# Fitting an antibody to a Pedobacter acyl carrier protein

A glutamate on a loop, flanked by helices, marks the site where this antibody Fv meets its target, an acyl carrier protein from Pedobacter. All structures and binding outcomes here are a model's predictions, not measurements.

Target sequence: MPELNNTEIIELLRAKIADHVKIEIDQVDPARNLDEIGLSSLQAVIISGELEDVLEVEIDPMIMFENKTINEVAEKIMQLTNG

Starting antibody: VH: DVQLQESGPSLVKPSQTLSLTCSVTGDLRRVRYLSWIRKFPGNRLEYMGYVDYDGNAFYNPSLKSRISITRDTSKNQYYLDLNSVTTEDTATYYCANLWLYYWGQGTLVTVSA VL: DIVLTQSPATLSVTPGNSVSLSCRASQSEEIVTHWYQQKSHESPRLLIKANSIRVSGIPSRFSGSGSGTDFTLSINSVETEDFGMYFCQQVGGYPLTFGGGTKLEIK

Co-folded model of the target and the binder:
């Protein structure tokens, strides 16, 4: 059972987003809104599924649809993994 | 692995409250959200709503005045209450996770006088 | 609510032949879909998630395609165990909604 802390979850999100959007990871600012990064709805759902596989916990497929930051998404994920 | 199982009455009279329980066993991390879905005669599926990890519920607007979805985390049980039922609420009721990978076996509830 | 229209309502096929099932959304904004199979007296079974990703354990003869608001489930070389109902479901807005289904039956 993987146990990642908040920083590790943020880095996992940054890596997944960078890979799917095809940009360098240092361009993925965890404090900026995800819609500014160019993430599509399909990519967001796919990344949510990949995170479920890594973290072994159910994650809402719509967790990244709203105008949220990586920091906010990570906080929600932390709540899901701590239950 | 995770298992979901619905339980409750199979017959409810009109105007009463339909109350069902979903019991979740196995890997509970795979079910952080619990959804209720029903299948009417004629094969139409309706997503009824879900309850999230924090206990917040989200309901289909067509049901919003009649539906309550709640949970008891100490028992790993989730509950559906549907008030003021009519014969049109006759359906097979399923519980499932939010992604709908894991489904219970379904329970037929008939609303009849 | 997002309405999903599945066509045809019924599709008769001889085993060994291939079929395509259509799912179209009522809105112009793009959606993400999942596809389910439901046989008589069984719970729905997820086949394809996120438009085109086959779930582990689902035979390779099943595939999903499409984007935006127009999606297709394809079954290459239909086998007798494939007969039953097929539903699409959108994951793009609440409430989550299902299509009306396509019944796949033996010709």
């Amino acid at each position: 059972m993987p146990e990642l802390n908040n920083t590790e979850i943020i880095e996992l999100l940054r890596a997944k987003i960078a890979d799917h959007v095809k940009i360098e990871i240092d361009q993925v600012d965890p404090a900026r809104n995800l819609d500014e990064i160019g993430l599509s709805s399909l990519q967001a759902v796919i990344i949510s599924g990949e995170l479920e596989d890594v973290l072994e916990v159910e994650i809402d497929p719509m967790i990244m649809f709203e105008n949220k930051t990586i920091n906010e998404v990570a906080e929600k994920i932390m709540q899901l993994t701590n239950g | 692995d995770v298992q979901l199982q619905e339980s409750g009455p199979s017959l409810v009279k009109p105007s009463q409250t339909l109350s069902l329980t979903c019991s979740v066993t196995g890997d509970l991390r795979r079910v952080r959200y619990l959804s209720w879905i029903r299948k009417f005669p004629g094969n139409r599926l309706e997503y009824m709503g879900y309850v999230d990890y924090d206990g917040n519920a989200f309901y289909n607007p067509s049901l919003k005045s009649r539906i309550s979805i709640t949970r008891d985390t100490s028992k790993n049980q989730y509950y559906l209450d549907l008030n003021s039922v009519t014969t049109e609420d006759t359906a097979t009721y399923y519980c499932a996770n939010l992604w709908l990978y894991y489904w219970g076996q379904g329970t037929l509830v008939t609303v009849s006088a | 609510d997002i309405v999903l229209t599945q066509s045809p309502a019924t599709l008769s096929v001889t085993p060994g032949n291939s079929v395509s099932l259509s799912c179209r959304a009522s809105q112009s904004e793009e959606i993400v879909t999942h596809w389910y199979q439901q046989k008589s007296h069984e719970s729905p079974r997820l086949l394809i998630k996120a438009n085109s990703i086959r779930v582990s354990g689902i035979p390779s003869r099943f595939s999903g395609s499409g984007s935006g608001t127009d999606f297709t489930l394809s079954i290459n070389s239909v086998e007798t165990e494939d007969f039953g109902m097929y539903f699409c479901q959108q994951v793009g807005g609440y409430p989550l909604t299902f299509g009306g289904g396509t019944k796949l039956e033996i010709k």

Numbering runs sequentially along each chain, not by an antibody scheme. Each round makes replacements in the parent, the best design so far.

## The heavy-chain loops around target E58

What happens with heavy-chain Y33->W + Y53->V + N97->K? Heavy-chain Y33 lies against target E58, I59, D60 and L80, heavy-chain Y53 against target L80 and G83, and heavy-chain N97 hydrogen-bonds to target E58.

The combination is predicted to be strongly deleterious. No reliable pose emerges to explain why, and no single replacement can be blamed.

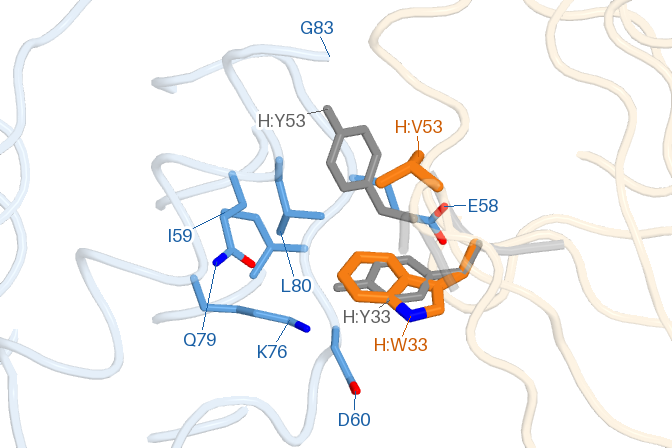
Heavy-chain Y33->W + Y53->V, overlaid on the parent's pose near target E58, D60, L80 and G83, with old side chains gray, new ones orange and target residues blue. In every panel, a dashed line is a polar contact in that particular model; the discussion ignores those that don't recur across predictions.

How does heavy-chain Y53->A + light-chain A50->G fare? The tyrosine rests on target L80 and G83, while the alanine grazes target L42, V45 and I46.

Predicted affinity is far lower, and the antibody's placement is uncertain. Both replacements remove packing surface, a plausible cause, but their effects cannot be separated.

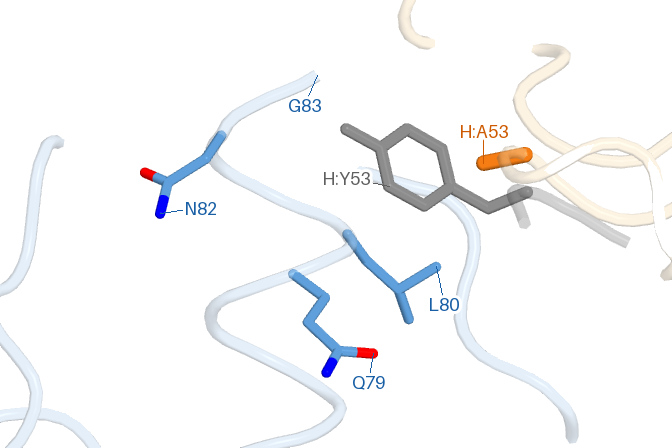
Heavy-chain Y53->A, overlaid on the parent's pose near target L80 and G83.

Heavy-chain D52, in CDR-H2, has no lasting contact with the target. What does D52->E do?

It outperforms the parent in silico and is carried forward. The glutamate forms a salt bridge with target K76, probably because an extra methylene brings the same charge within reach.

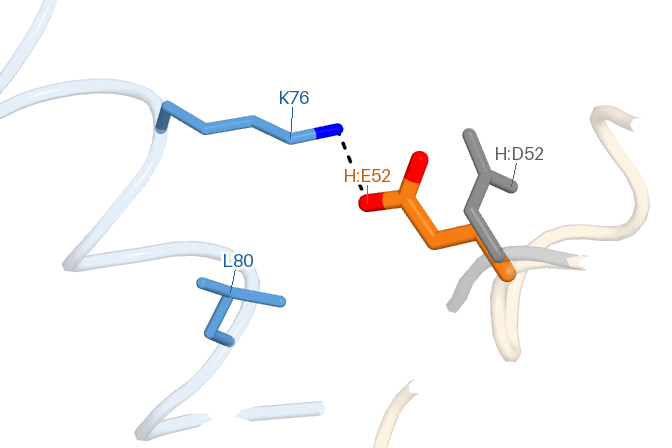
Heavy-chain D52->E beside target K76 and L80.

What follows from heavy-chain W99->F? This CDR-H3 tryptophan nestles against target V45, S48, G49, E52, E58 and P61, and hydrogen-bonds with target E52, E58 and the I59 backbone.

Predicted affinity is lower. Phenylalanine retains only the packing against target P61, and heavy-chain R29 and Y33 lose contacts too. The smaller ring, lacking the indole NH, seems unable to span the target's helix and loop.

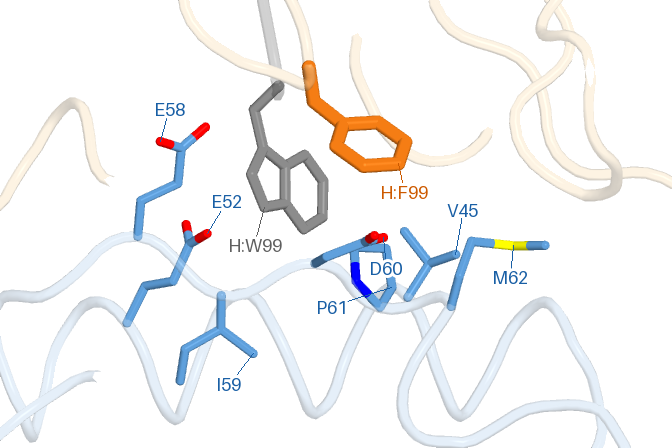
Heavy-chain W99->F among target V45, E52, E58 and P61.

Heavy-chain R30, in CDR-H1, leans on target E56. How does R30->I compare?

It underperforms in silico. Isoleucine leaves target E56 and only brushes target E58. A long, positive side chain likely suits this acidic stretch better than a branched hydrocarbon.

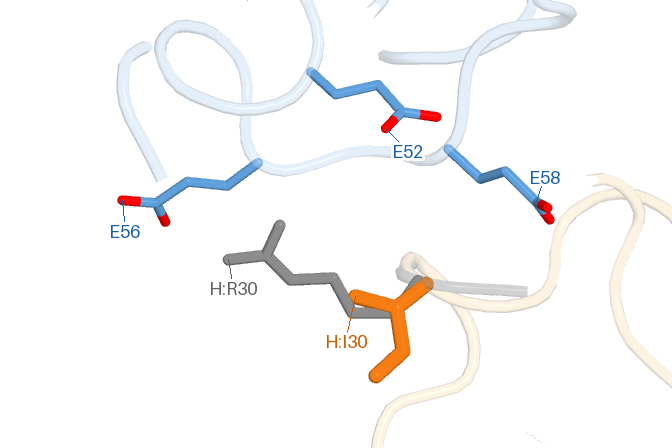
Heavy-chain R30->I near target E52, E56 and E58.

What about heavy-chain Y33->I? In this parent, the tyrosine covers target E58, I59, D60 and L80. It hydrogen-bonds to the backbone of target D60 and, through its own backbone, to target E58.

Predicted affinity is much lower, and the complex has no dependable pose. One possibility is that a branched side chain cannot reproduce the ring's flat packing.

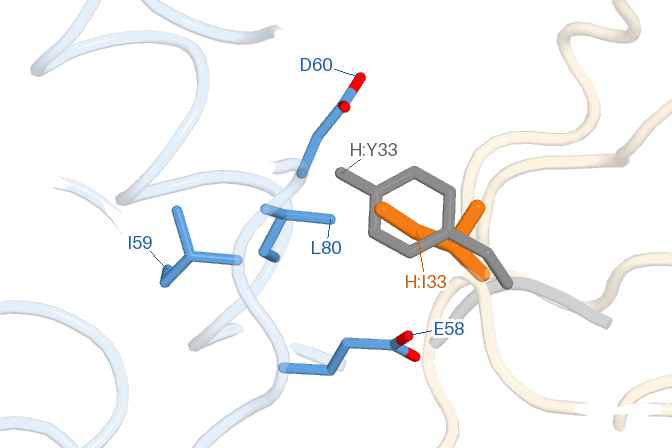
Heavy-chain Y33->I with target E58, I59, D60 and L80.

And if that same tyrosine, lying across the target loop and L80, undergoes heavy-chain Y33->H?

The replacement is predicted to be deleterious, though less so than isoleucine. Histidine stays against target E58 and L80 and adds a hydrogen bond to E58, but lets go of target I59 and D60. Heavy-chain W99 also stops packing against target E58. A smaller ring apparently does only part of tyrosine's job.

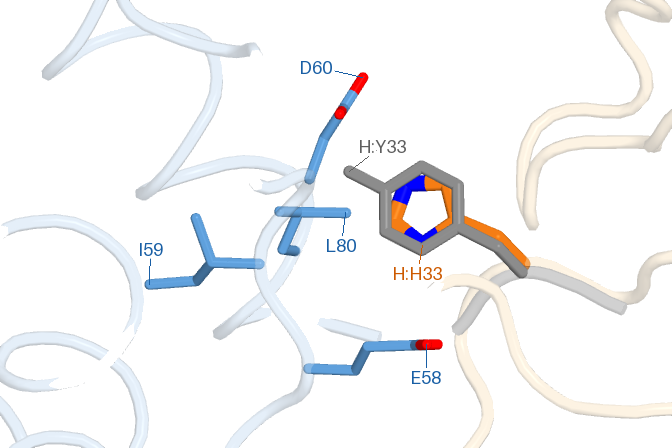
Heavy-chain Y33->H with target E58, I59, D60 and L80.

Heavy-chain R29 touches target M1 and V57 and pairs backbone to backbone with target E58. What comes of heavy-chain R29->H + Y33->Q, which also replaces the tyrosine on that loop?

The pair underperforms in silico. With no trustworthy pose, contacts cannot explain the result, and either replacement could be responsible.

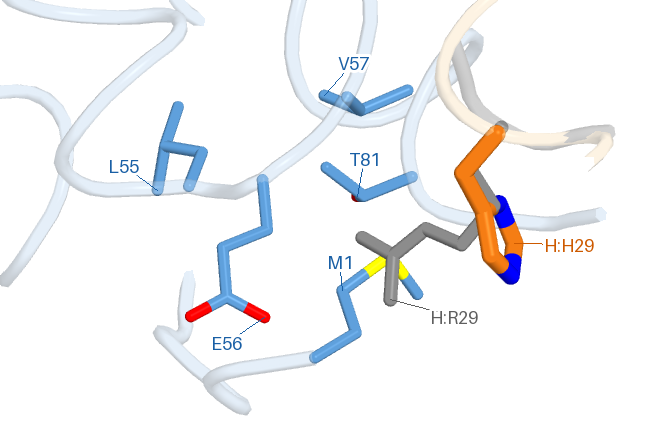
Heavy-chain R29->H near target M1, L55, E56 and V57.

## Both chains, from the target's loop to its S41 helix

How does the design respond to heavy-chain R29->I + light-chain G92->Y? The arginine lies along target M1, V57 and E58, and the CDR-L3 glycine just reaches target M62.

This round is predicted to be strongly deleterious and yields no convincing pose. Lost arginine contacts or crowding by the tyrosine are both possible, but neither is isolated.

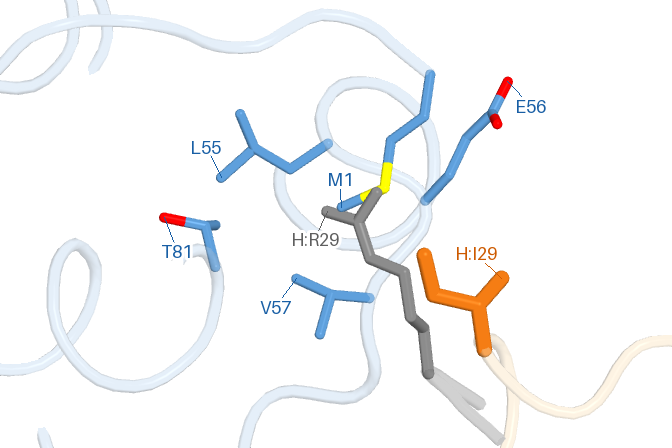
Heavy-chain R29->I near target M1, L55, E56 and V57.

Light-chain V32, in CDR-L1, sits against S41, L42 and V45 of a target helix. What is the effect of V32->F?

Predicted affinity falls. Phenylalanine keeps only target V45, and although light-chain E30 gains a hydrogen bond to target S41, heavy-chain W99 loses touch with target G49. The ring may be too bulky to let the helix sit close.

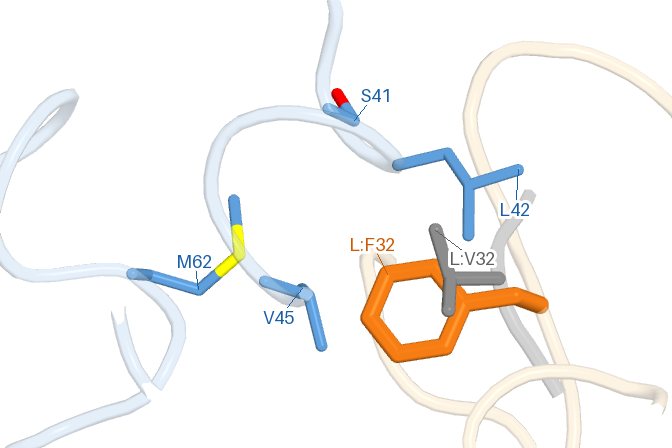
Light-chain V32->F beside target S41, L42, V45 and M62.

What does light-chain G92->L do, where glycine makes only glancing contact with target M62?

It is predicted to be beneficial, and this variant becomes the parent. Leucine rests against target S41 and M62, probably filling space that glycine leaves empty. The earlier tyrosine here comes paired with another replacement, so it sets no clear size limit.

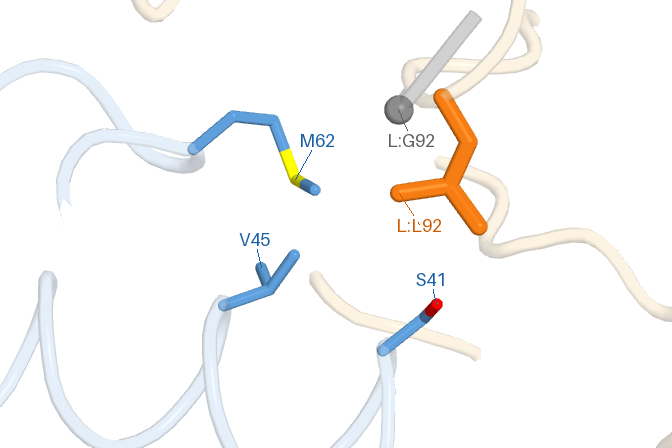
Light-chain G92->L beside target S41, V45 and M62.

Heavy-chain Y33 still covers target E58, I59, D60 and L80. Where does Y33->L lead?

It underperforms by a wide margin in silico, with no settled pose. Taken with isoleucine and histidine, this suggests that the position needs tyrosine's ring and reach more than hydrophobicity alone.

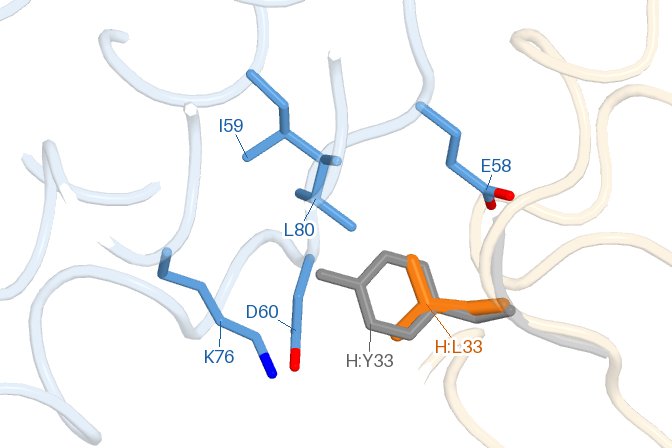
Heavy-chain Y33->L with target E58, I59, D60 and L80.

Light-chain E30 skims target S41. What does shortening it, as E30->D, bring?

The replacement is predicted to be neutral and is not kept. Aspartate has no persistent target contact, and heavy-chain R29 loses a hydrogen bond to the backbone of target E56. Neither change seems to matter much in this parent.

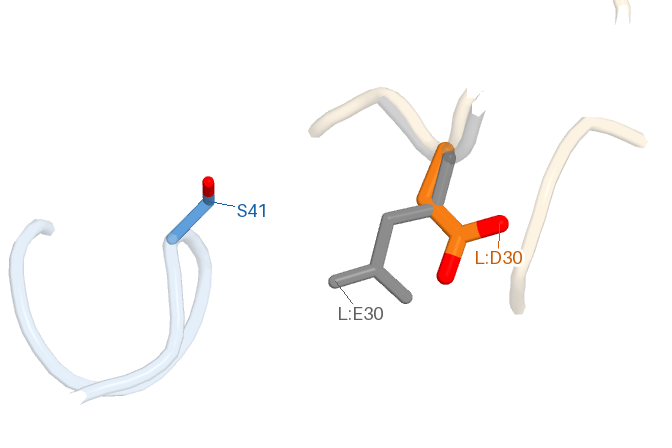
Light-chain E30->D near target S41.

## CDR-L3 and CDR-H3 around target D60

What results from light-chain V91->I + L96->R? The valine lightly touches target V45 and M62, while the leucine has no regular partner on the target.

Predicted affinity is higher, and both replacements join the parent. Isoleucine presses against target V45 and P61, arginine forms a salt bridge with target D60, and light-chain L92 trades target S41 for F65. Fuller packing and charge pairing could each contribute.

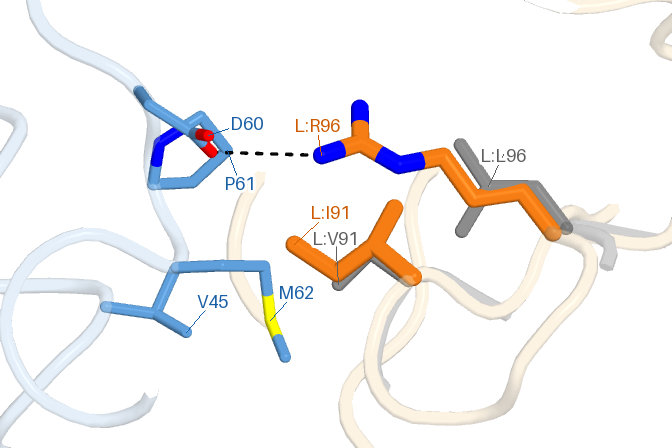
Light-chain V91->I + L96->R among target V45, D60, P61 and M62.

How about heavy-chain L98->I + heavy-chain Y101->S + light-chain I31->G? The leucine lies against target D60 and P61, its backbone hydrogen-bonded to target E58. The tyrosine grazes target E52, and the light-chain isoleucine has no consistent contact.

The set outperforms the parent in silico and is kept. Heavy-chain I98 preserves the backbone bond and now lies against target E58 and D60. Neither the serine nor the glycine steadily contacts the target, and heavy-chain W99 loses its backbone bond to target E58. These contacts do not explain the gain, which belongs to the set as a whole.

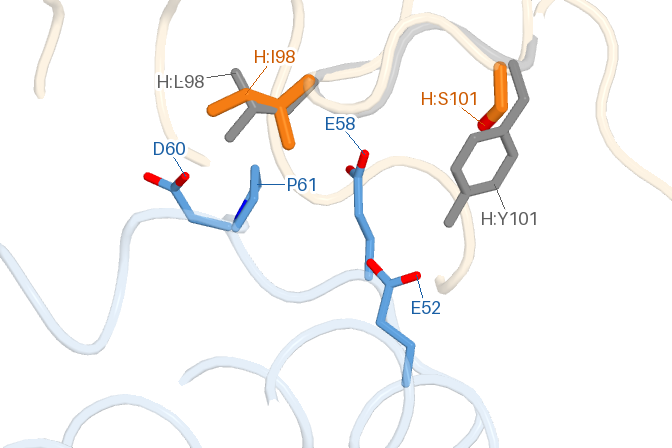
Heavy-chain L98->I + Y101->S near target E52, E58, D60 and P61.

## The whole interface

The best design carries heavy-chain D52->E + L98->I + Y101->S and light-chain I31->G + V91->I + G92->L + L96->R. Its predicted affinity is far higher than the starting antibody's, and its interface is modelled with confidence.

Final antibody: VH: DVQLQESGPSLVKPSQTLSLTCSVTGDLRRVRYLSWIRKFPGNRLEYMGYVEYDGNAFYNPSLKSRISITRDTSKNQYYLDLNSVTTEDTATYYCANIWLSYWGQGTLVTVSA VL: DIVLTQSPATLSVTPGNSVSLSCRASQSEEGVTHWYQQKSHESPRLLIKANSIRVSGIPSRFSGSGSGTDFTLSINSVETEDFGMYFCQQILGYPRTFGGGTKLEIK

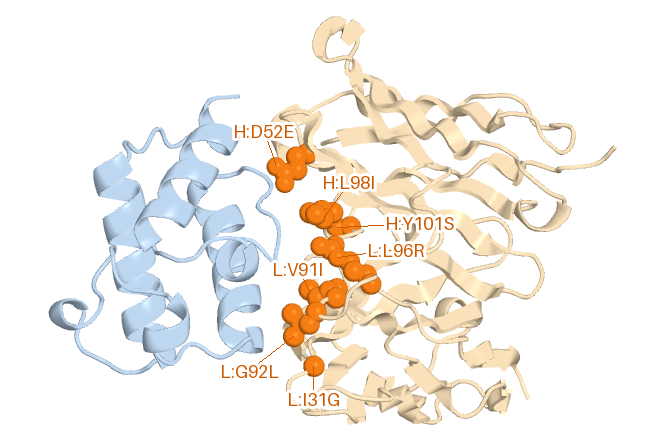
The final complex, with the target pale blue, the antibody pale orange and side chains that differ from the start as orange spheres.

The predictions favor an aromatic core around target E58, with heavy-chain Y33 along the loop and heavy-chain W99 reaching from loop to helix. Heavy-chain R29, R32, N97 and I98 add hydrogen bonds there, though none is tested alone.

Around that core, they favor complementary charges: heavy-chain E52 for target K76, heavy-chain R30 by target E56 and, on the evidence of a paired replacement, light-chain R96 for target D60. Aliphatic side chains at light-chain V32, I91 and L92 appear to suit the nonpolar patch of target L42, V45, P61, M62 and F65.

The predictions argue against aliphatic residues or histidine at heavy-chain position 33, a smaller ring at heavy-chain 99, isoleucine at heavy-chain 30 and a bulky ring at light-chain 32. Replacing heavy-chain R29 or Y53 also looks risky, although that evidence comes only from combined replacements.